# A minibinder against Varibaculum XerC

The binder covers a broad surface of the tyrosine recombinase XerC from Varibaculum: a leucine-rich helical patch bordered by histidines, an extended loop, and a polar region carrying arginines. The binder has 63 residues, with two helices joined by a long loop.

Target sequence: MEKGGGLRMRAAKRGQVLEDYRHYLKYAKAFSEASIKAYLADLRGWLDHCHIKEEESILPACSLPAARNWLAQLRAEGQSNTTIARKIAALRAFSKWAKQNQVVETDFAKQLRTPKTAKNLPHLLSIDQAKQLLAWCESQADNDAVMARDWAIFELIYATGARVGEICALLPEDIDFEARTVRLWGKGSKERIVPFSPQAAKALRFYLQAARGELQKSASSDALFLGAQGGAVSERIVRGRLHRACALAGVPDLGPHGLRHSMASHMLEGGADLRVIQEMLGHSALSTTQRYTHVDAHRIIGAYQQAFPRA

Starting binder: MKASEIFYKLSKRYLKENGLEEPIASYDPDDEEDREFYYAHMEDVFNEFIDNYDELKKEFESE

Computed backbone of the complex, before any changes:
Amino acid sequence: MEKGGGLRMRAAKRGQVLEDYRHYLKYAKAFSEASIKAYLADLRGWLDHCHIKEEESILPACSLPAARNWLAQLRAEGQSNTTIARKIAALRAFSKWAKQNQVVETDFAKQLRTPKTAKNLPHLLSIDQAKQLLAWCESQADNDAVMARDWAIFELIYATGARVGEICALLPEDIDFEARTVRLWGKGSKERIVPFSPQAAKALRFYLQAARGELQKSASSDALFLGAQGGAVSERIVRGRLHRACALAGVPDLGPHGLRHSMASHMLEGGADLRVIQEMLGHSALSTTQRYTHVDAHRIIGAYQQAFPRA
Amino acid sequence: MKASEIFYKLSKRYLKENGLEEPIASYDPDDEEDREFYYAHMEDVFNEFIDNYDELKKEFESE
């Protein structure tokens, strides 16, 4: 029954419902692909546990007892309380959407609860915490070439707001030490030139002079930042290294995007114009007709020197 | 109102609207899956923040 009277519960096939939910997450909630992937993976795990095949209705799984049975199985398999909490959140979000869209009659997951536990708040680093992190990285830079690389990477991310993928793709010729600018390539092959701080310049010079040569192997890469085996450093490695650096430096946990977010916040607090910050970040949520030019670079550098804490 | 305060207020609204308060409050920074989950949602919050900063500032300062 494709057009049933009243409610459309009979057409609640797994494949179609998950695609409808994916569309909702993407276009109504504007979630990133990473967030969408995580939500859908959790829902697929739930439906697999309930033995719901792609062409079958999800309705037998859409009950509080079925949801609790799935979660009990995850606990029996040794899944952590934090993993369980994430999966509960995914199922609650789906159940709410499904009720609102008349896929189900009841928000069947509404009563699922997670344990009351620790207080972790969303966080940007303060200026002092960013300084604490980067000072710790600097203090470790003499220990080995990987530590020298990490210091340069994190100083540069904080100084420019670059995405981790843009950092990993840099070539040495993208750095202009005299101007203290770096050329970044964003989505759609869009180039931008952004300034960086004296501290980032110091870290980059140290890395190039004292460390990069040690990381090169017989199969050398042209990338600016090298992994321990001589190829271009990967985004996953950078994320893991930053996580460990935050822990050892005694600052809240942060991914590379969080350094970029902290830089943007610090620039705003320093009085930088929002459009300047958006240009530095390569962020173009609004349609603009502006072309970035070398004339505009002088204006960006001036605003940066006024607003960025380490400039 | 400071930019960091605006980001914080937006984050709390986002977490509440999406039922994420508990998972985010309890994430384990030593677990890679938890970190990636947290980072993905914070990226979504940041994109809204930077895209709508002036409007959010006016909204939160009027409260």
């Amino acid at each position: 029954m494709e057009k049933g009277g009243g409610l459309r519960m009979r057409a609640a096939k797994r494949g179609q419902v998950l695609e409808d939910y994916r569309h909702y997450l993407k276009y109504a909630k504007a979630f990133s692909e990473a967030s969408i992937k995580a939500y859908l993976a959790d829902l697929r795990g739930w439906l697999d546990h309930c033995h719901i095949k792609e062409e079958e209705s999800i309705l037998p799984a859409c009950s509080l007892p079925a949801a609790r049975n799935w979660l009990a199985q995850l606990r029996a398999e040794g899944q952590s309380n934090t993993t369980i909490a994430r999966k509960i959140a995914a199922l609650r979000a789906f159940s709410k959407w499904a009720k609102q869209n008349q896929v189900v009659e009841t928000d069947f997951a509404k009563q699922l609860r997670t344990p009351k536990t620790a207080k972790n708040l969303p966080h940007l680093l303060s200026i002092d915490q960013a300084k604490q992190l980067l000072a710790w990285c600097e203090s470790q830079a003499d220990n080995d070439a990987v530590m020298a690389r990490d210091w340069a990477i994190f100083e540069l991310i904080y100084a420019t707001g670059a995405r981790v993928g843009e950092i990993c793709a840099l070539l040495p010729e993208d750095i202009d030490f005299e101007a203290r600018t770096v050329r970044l390539w964003g989505k759609g092959s869009k180039e931008r030139i952004v300034p960086f701080s004296p501290q980032a310049a110091k870290a980059l010079r140290f890395y190039l002079q004292a460390a990069r040569g040690e990381l090169q192997k017989s199969a050398s890469s042209d990338a600016l930042f090298l992994g321990a085996q001589g190829g271009a450093v990967s985004e996953r490695i950078v994320r893991g290294r930053l996580h460990r650096a935050c822990a050892l430096a005694g600052v809240p946990d942060l991914g590379p995007h969080g350094l970029r977010h902290s830089m943007a916040s610090h620039m705003l607090e320093g009085g930088a114009d929002l459009r300047v910050i958006q240009e530095m970040l390569g962020h173009s949520a609004l349609s603009t007709t502006q072309r970035y030019t070398h004339v505009d670079a002088h204006r960006i550098i001036g605003a940066y020197q006024q607003a960025f804490p380490r400039a | 109102m400071k930019a960091s305060e605006i980001f914080y207020k937006l984050s709390k609204r986002y977490l509440k609207e999406n039922g994420l308060e508990e998972p985010i409050a309890s994430y384990d920074p030593d677990d890679e899956e938890d970190r990636e989950f947290y980072y993905a949602h914070m990226e979504d919050v940041f994109n809204e923040f930077i895209d709508n900063y002036d409007e959010l500032k006016k909204e939160f300062e009027s409260e």

All structures and outcomes come from comparing computed models of the interface, not from measurement. Each design is judged against its parent, the best design so far. Residues belong to the binder unless marked as the target's.

## F7L and M42Q

F to L at position 7 with M to Q at position 42 is predicted to bind far more weakly than the parent. F7 rested on target L124 and M42 on target P122. The variant cannot be placed reliably, so lost nonpolar packing is only a plausible cause.

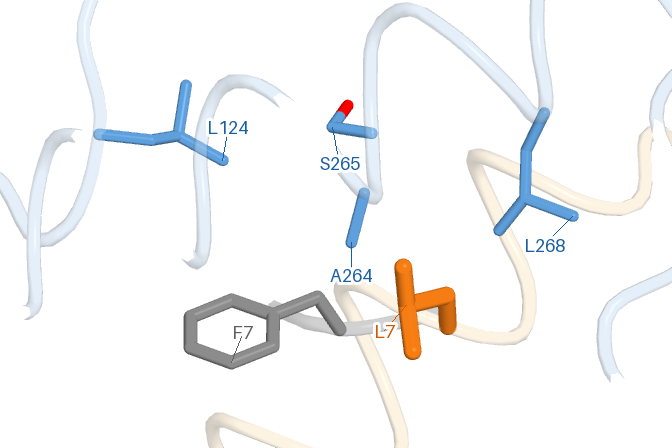
F7L beside target L124, A264, S265 and L268, with the old side chain gray, the new orange and target residues blue. In every panel, a dashed line is a polar contact in that particular model; the discussion ignores those that don't recur across predictions.

## S11A, E22S, A25S and F37Y

With S to A at position 11, E to S at 22, A to S at 25 and F to Y at 37, modelled binding ends up about as before. The salt bridge from E22 to target R92 disappears, as does S11's contact with target P122. S25 hydrogen-bonds to target T117 and A118, and Y37 reaches target A38, perhaps compensating. The parent stays.

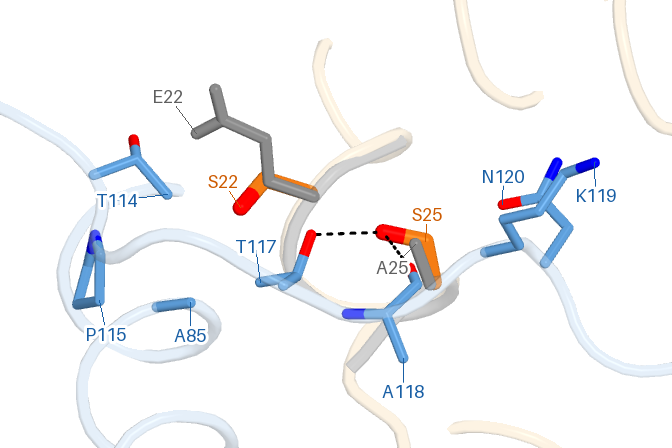
A25S and E22S near target T114, T117, A118 and N120.

## E22L and N47Y

E to L at position 22 and N to Y at position 47 likely make a poorer binder. Leucine cannot keep glutamate's polar bonds to target R92 and T114. Y47 gains hydrogen bonds to target R163 and R260, but the binder shifts and its N-terminus loses contacts with target L268 and E269.

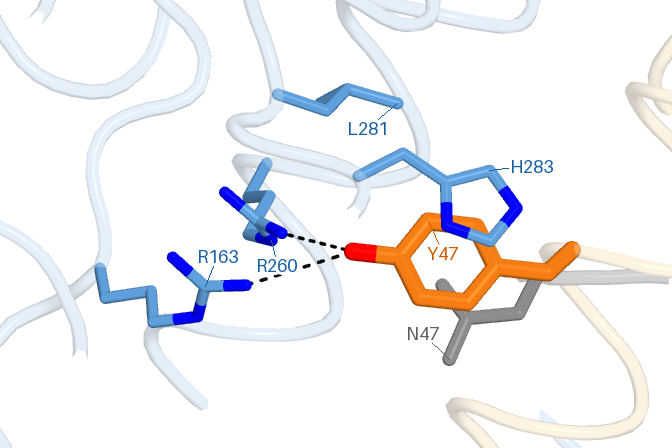
N47Y among target R163, R260, L281 and H283.

## P29Q and D34T

For P to Q at position 29 and D to T at position 34, the computed verdict is neutral. Position 29 leaves target H243 and D253. T34 replaces a salt bridge to target R86 with hydrogen bonds to target T83 and R86, suggesting that a neutral polar group can serve here. Neither mutation is kept.

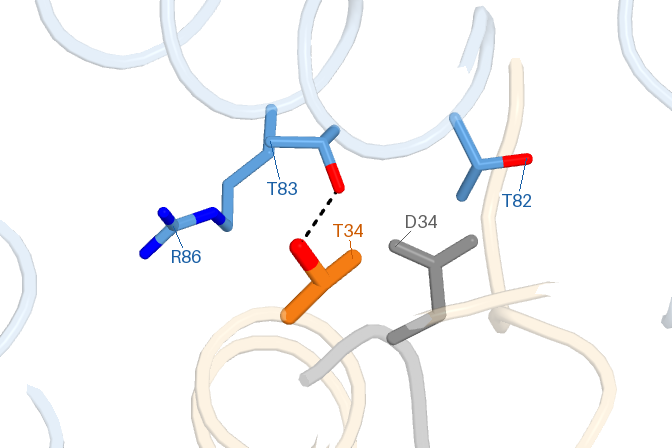
D34T beside target T82, T83 and R86.

## I24K and R35F

The predicted effect of I to K at position 24 and R to F at position 35 is strongly detrimental. Loop position 24, previously almost free, meets target T82, while position 35 moves from target H243 to target R239. The binder shifts, and its first helix loses contacts with target K29 and P122, which may explain the cost.

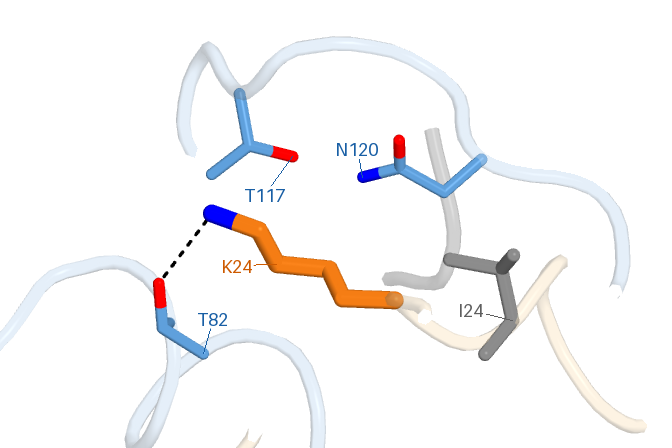
I24K near target T82, T117 and N120.

## A3P, D31S, F49W and D51E

Against the parent, A to P at position 3, D to S at 31, F to W at 49 and D to E at 51 give stronger predicted binding. F49 touched only target L268, whereas the larger indole also covers target A264 and S265. P3 stays against target L268 and E269 without alanine's backbone hydrogen bond. E51 keeps its packing against target H283 but loses the hydrogen bond, and S31 has no lasting contact. Broader packing by tryptophan is an attractive explanation, though untested alone. All four mutations carry forward.

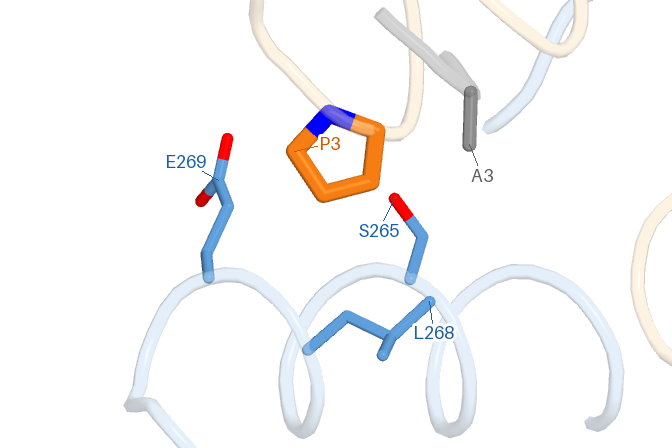
A3P beside target S265, L268 and E269.

## Y27R, E36K, M42Y and I50Q

With Y to R at position 27, E to K at 36, M to Y at 42 and I to Q at 50, the binder is expected to bind far worse. No dependable placement emerges. Y27 hydrogen-bonded to target D253, E36 paired with target R239, M42 grazed target H261, and I50 lay against target L274 and L281. Charge reversal and lost hydrophobic contact could both contribute.

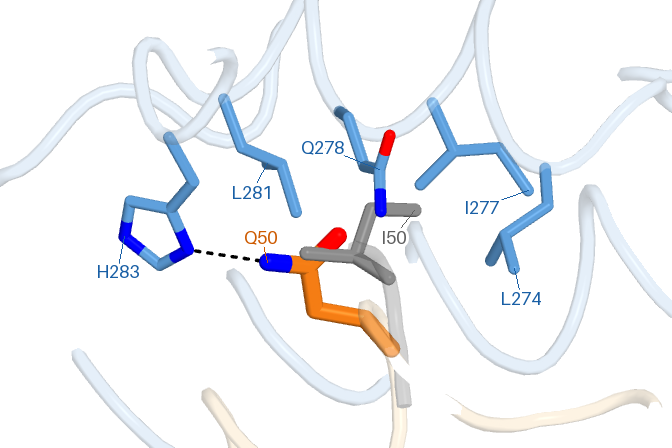
I50Q among target L274, I277, Q278, L281 and H283.

## K2R and E43L

K to R at position 2 and E to L at position 43 are predicted to yield a poorer binder. R2 gains a salt bridge to target E269, but L43 only brushes target H257 and H261, where glutamate packed and hydrogen-bonded. These histidines appear to prefer a polar partner.

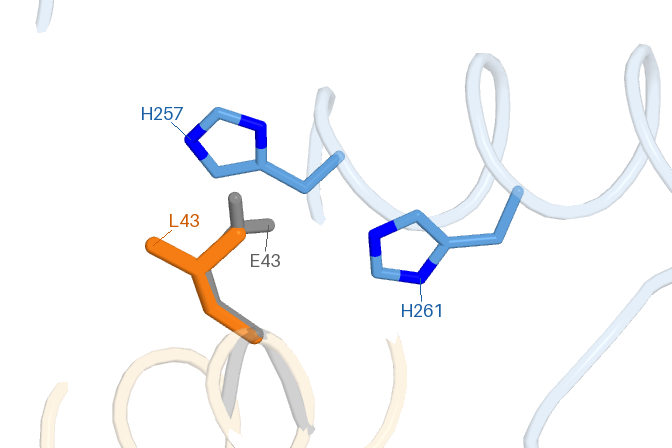
E43L beside target H257 and H261, with the parent overlaid on the new pose.

## K2S and P3F

For K to S at position 2 and P to F at position 3, the computed verdict is a large loss. S2 gives up a marginal contact, and F3 meets target L268 and E269 as proline did. Further along, Y53 leaves target L268. The bulky ring may disturb this patch, but the contacts hardly explain so large a change.

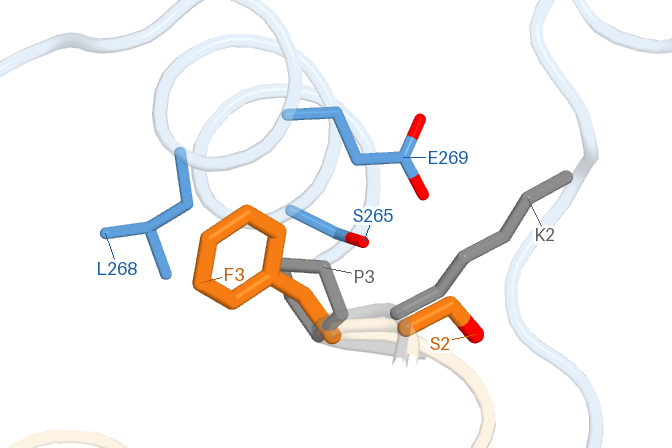
P3F and K2S near target S265, L268 and E269, with the parent overlaid on the new pose.

## P3E and I24G

The expected effect of P to E at position 3 and I to G at position 24 is severely detrimental. E3 loses proline's packing, possibly repelled by target E269, while position 24 remains peripheral. The binder moves, separating F7 from target L124 and breaking E43's hydrogen bond to target H261.

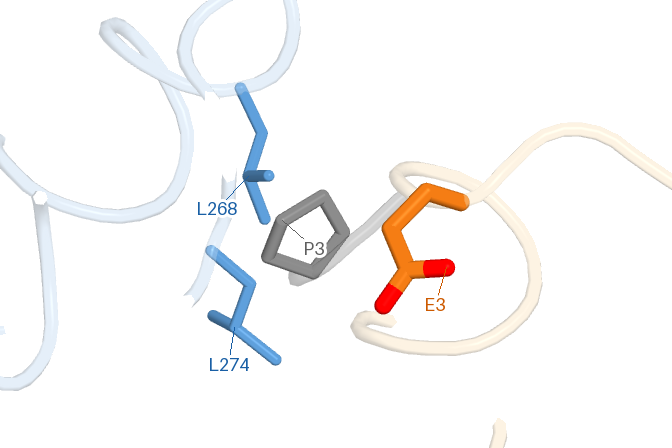
P3E near target L268 and L274, with the parent overlaid on the new pose.

## F7L and F46I

F to L at position 7 with F to I at position 46 is modelled as far weaker than the parent, with no reliable binding geometry. F7 contacted target L124, and F46 sat against target H261, A264 and L281. Smaller aliphatic groups may underfill these sites. Both designs containing L7 fare very badly, although neither isolates it.

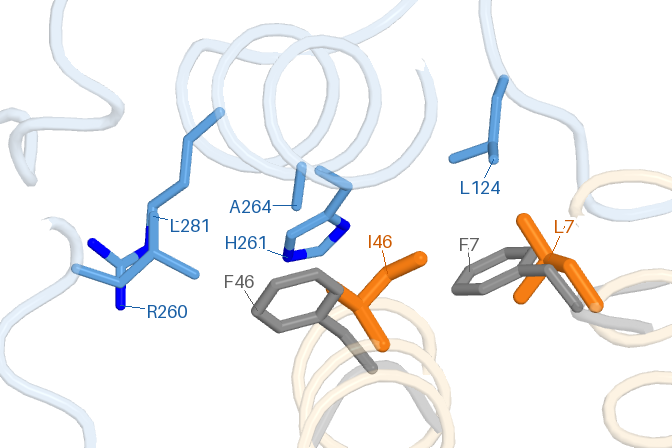
F46I and F7L near target L124, H261, A264 and L281, with the variant overlaid on the parent's pose.

## K12E and E17Q

With K to E at position 12 and E to Q at position 17, predicted binding ends up better. Neither first-helix position had a steady contact, and now Q17 merely grazes target K29. Elsewhere, D28 gains a hydrogen bond to target S80 and M42 meets target H123. The benefit may be indirect, since the mutated residues' contacts do not explain it. Both mutations carry forward.

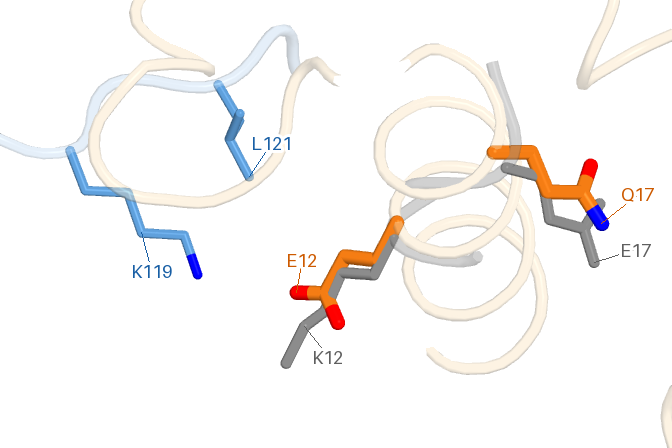
E17Q and K12E with target K119 and L121, the parent overlaid on the new pose.

## D34N and I50Q

D to N at position 34 and I to Q at position 50 likely make a much poorer binder. N34 loses the salt bridge to target R86 and the hydrogen bond to target T83. Q50 hydrogen-bonds to target Q278 and H283 but abandons target L274 and L281. The new bonds apparently cannot offset these combined losses.

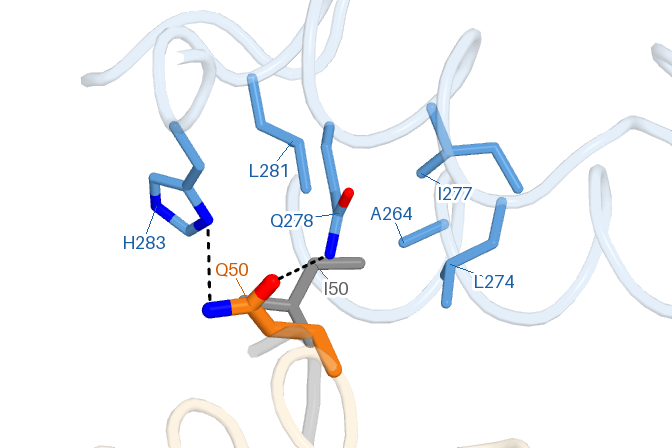
I50Q beside target L274, Q278, L281 and H283.

## N18R and R35Q

For N to R at position 18 and R to Q at position 35, the predicted verdict is a loss. R18 stays on target F31 and adds a hydrogen bond to the backbone of target K29. Q35 loses arginine's hold on target H243, and Y27 and Y39 both lose hydrogen bonds to target D253, which probably outweighs the addition.

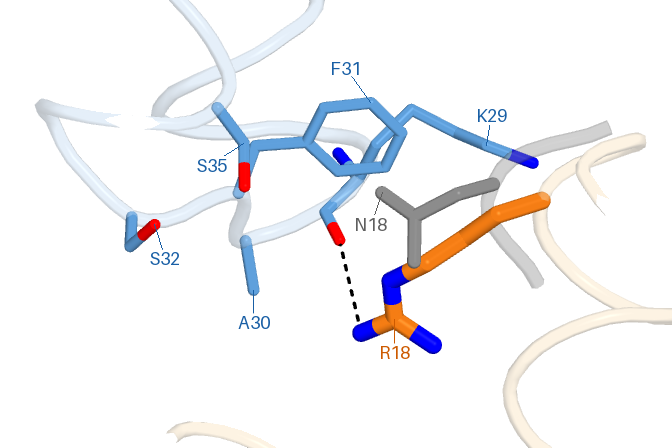
N18R near target K29, F31 and S32.

## Y8L and M42E

The modelled effect of Y to L at position 8 and M to E at position 42 is detrimental. Y8 lay against target H123 and L124, hydrogen-bonding to the latter's backbone; L8 meets target L121 instead. E42 loses methionine's packing against target P122 and H123. This loop seems to suit large, uncharged partners.

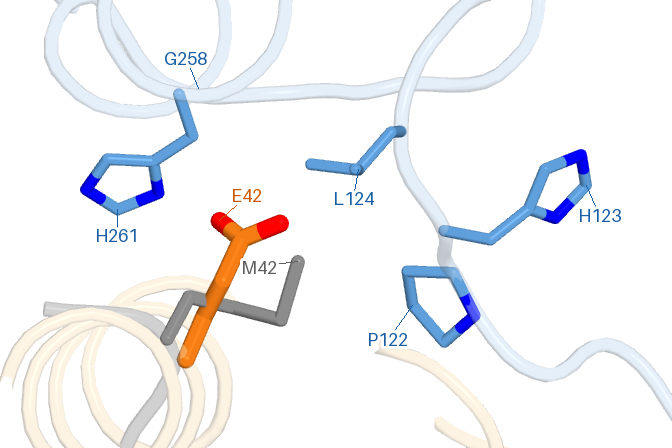
M42E among target P122, H123, L124 and H261.

## K2T, Y27L, P29K and Y39D

Against the parent, K to T at position 2, Y to L at 27, P to K at 29 and Y to D at 39 give weaker predicted binding. Position 2 stays marginal, L27 loses contact with target N120, L121 and D253, and K29 only skims target D253. D39 forfeits tyrosine's packing against target R239, L254 and G255 and its hydrogen bond to target D253. The binder shifts, plausibly for want of both tyrosines.

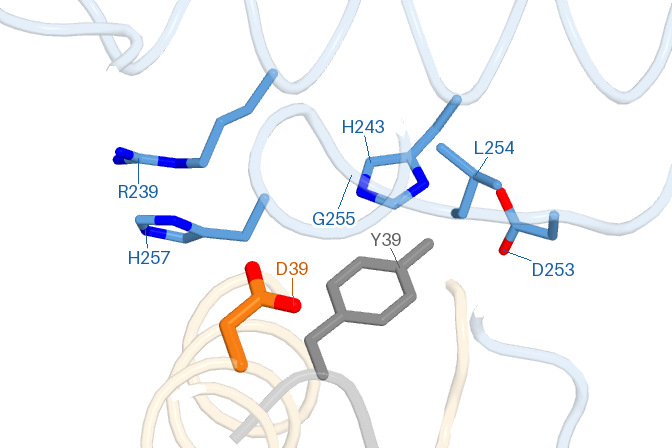
Y39D near target R239, D253, L254, G255 and H257.

## P29Q and D44Q

With P to Q at position 29 and D to Q at position 44, computed binding ends up worse. Q44 rests on target F31, whereas aspartate grazed target S32. Q29 loosens from target D253, and hydrogen bonds from Y27 to target D253 and R35 to target H243 vanish. Q29 also appeared in a neutral design, so its effect may depend on context.

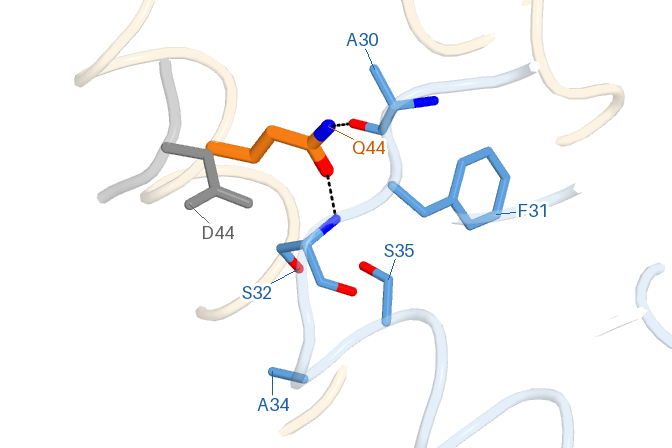
D44Q beside target F31, S32 and S35.

## The final design

The best design combines A3P, K12E, E17Q, D31S, F49W and D51E. It has a confidently modelled interface and is predicted to bind far better than the starting binder.

Final binder: MKPSEIFYKLSERYLKQNGLEEPIASYDPDSEEDREFYYAHMEDVFNEWIENYDELKKEFESE

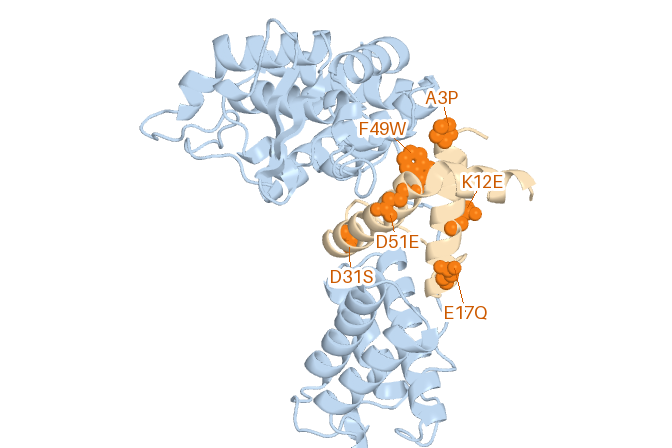
The final complex, with the target pale blue, the binder pale orange and mutated side chains as orange spheres.

## What this target wants

The predictions favor hydrophobic coverage of target A264, L268, L274 and L281, supplied by compact P3, aromatic F46, W49 and Y53, and aliphatic I50. Along target P122 to L124, they favor aromatic F7 and Y8 with nonpolar M42.

The favored polar partners are Y27 and Y39 for target D253, R35 for target H243, E43 for target H257 and H261, and aspartate or possibly threonine at position 34 for target T83 and R86.

The models argue against bulk or negative charge at position 3, smaller replacements for the interface aromatics, polar substitutions at 42 and 50, and nonpolar ones at 35 and 43. Because every design changes several residues, each positional preference remains an inference.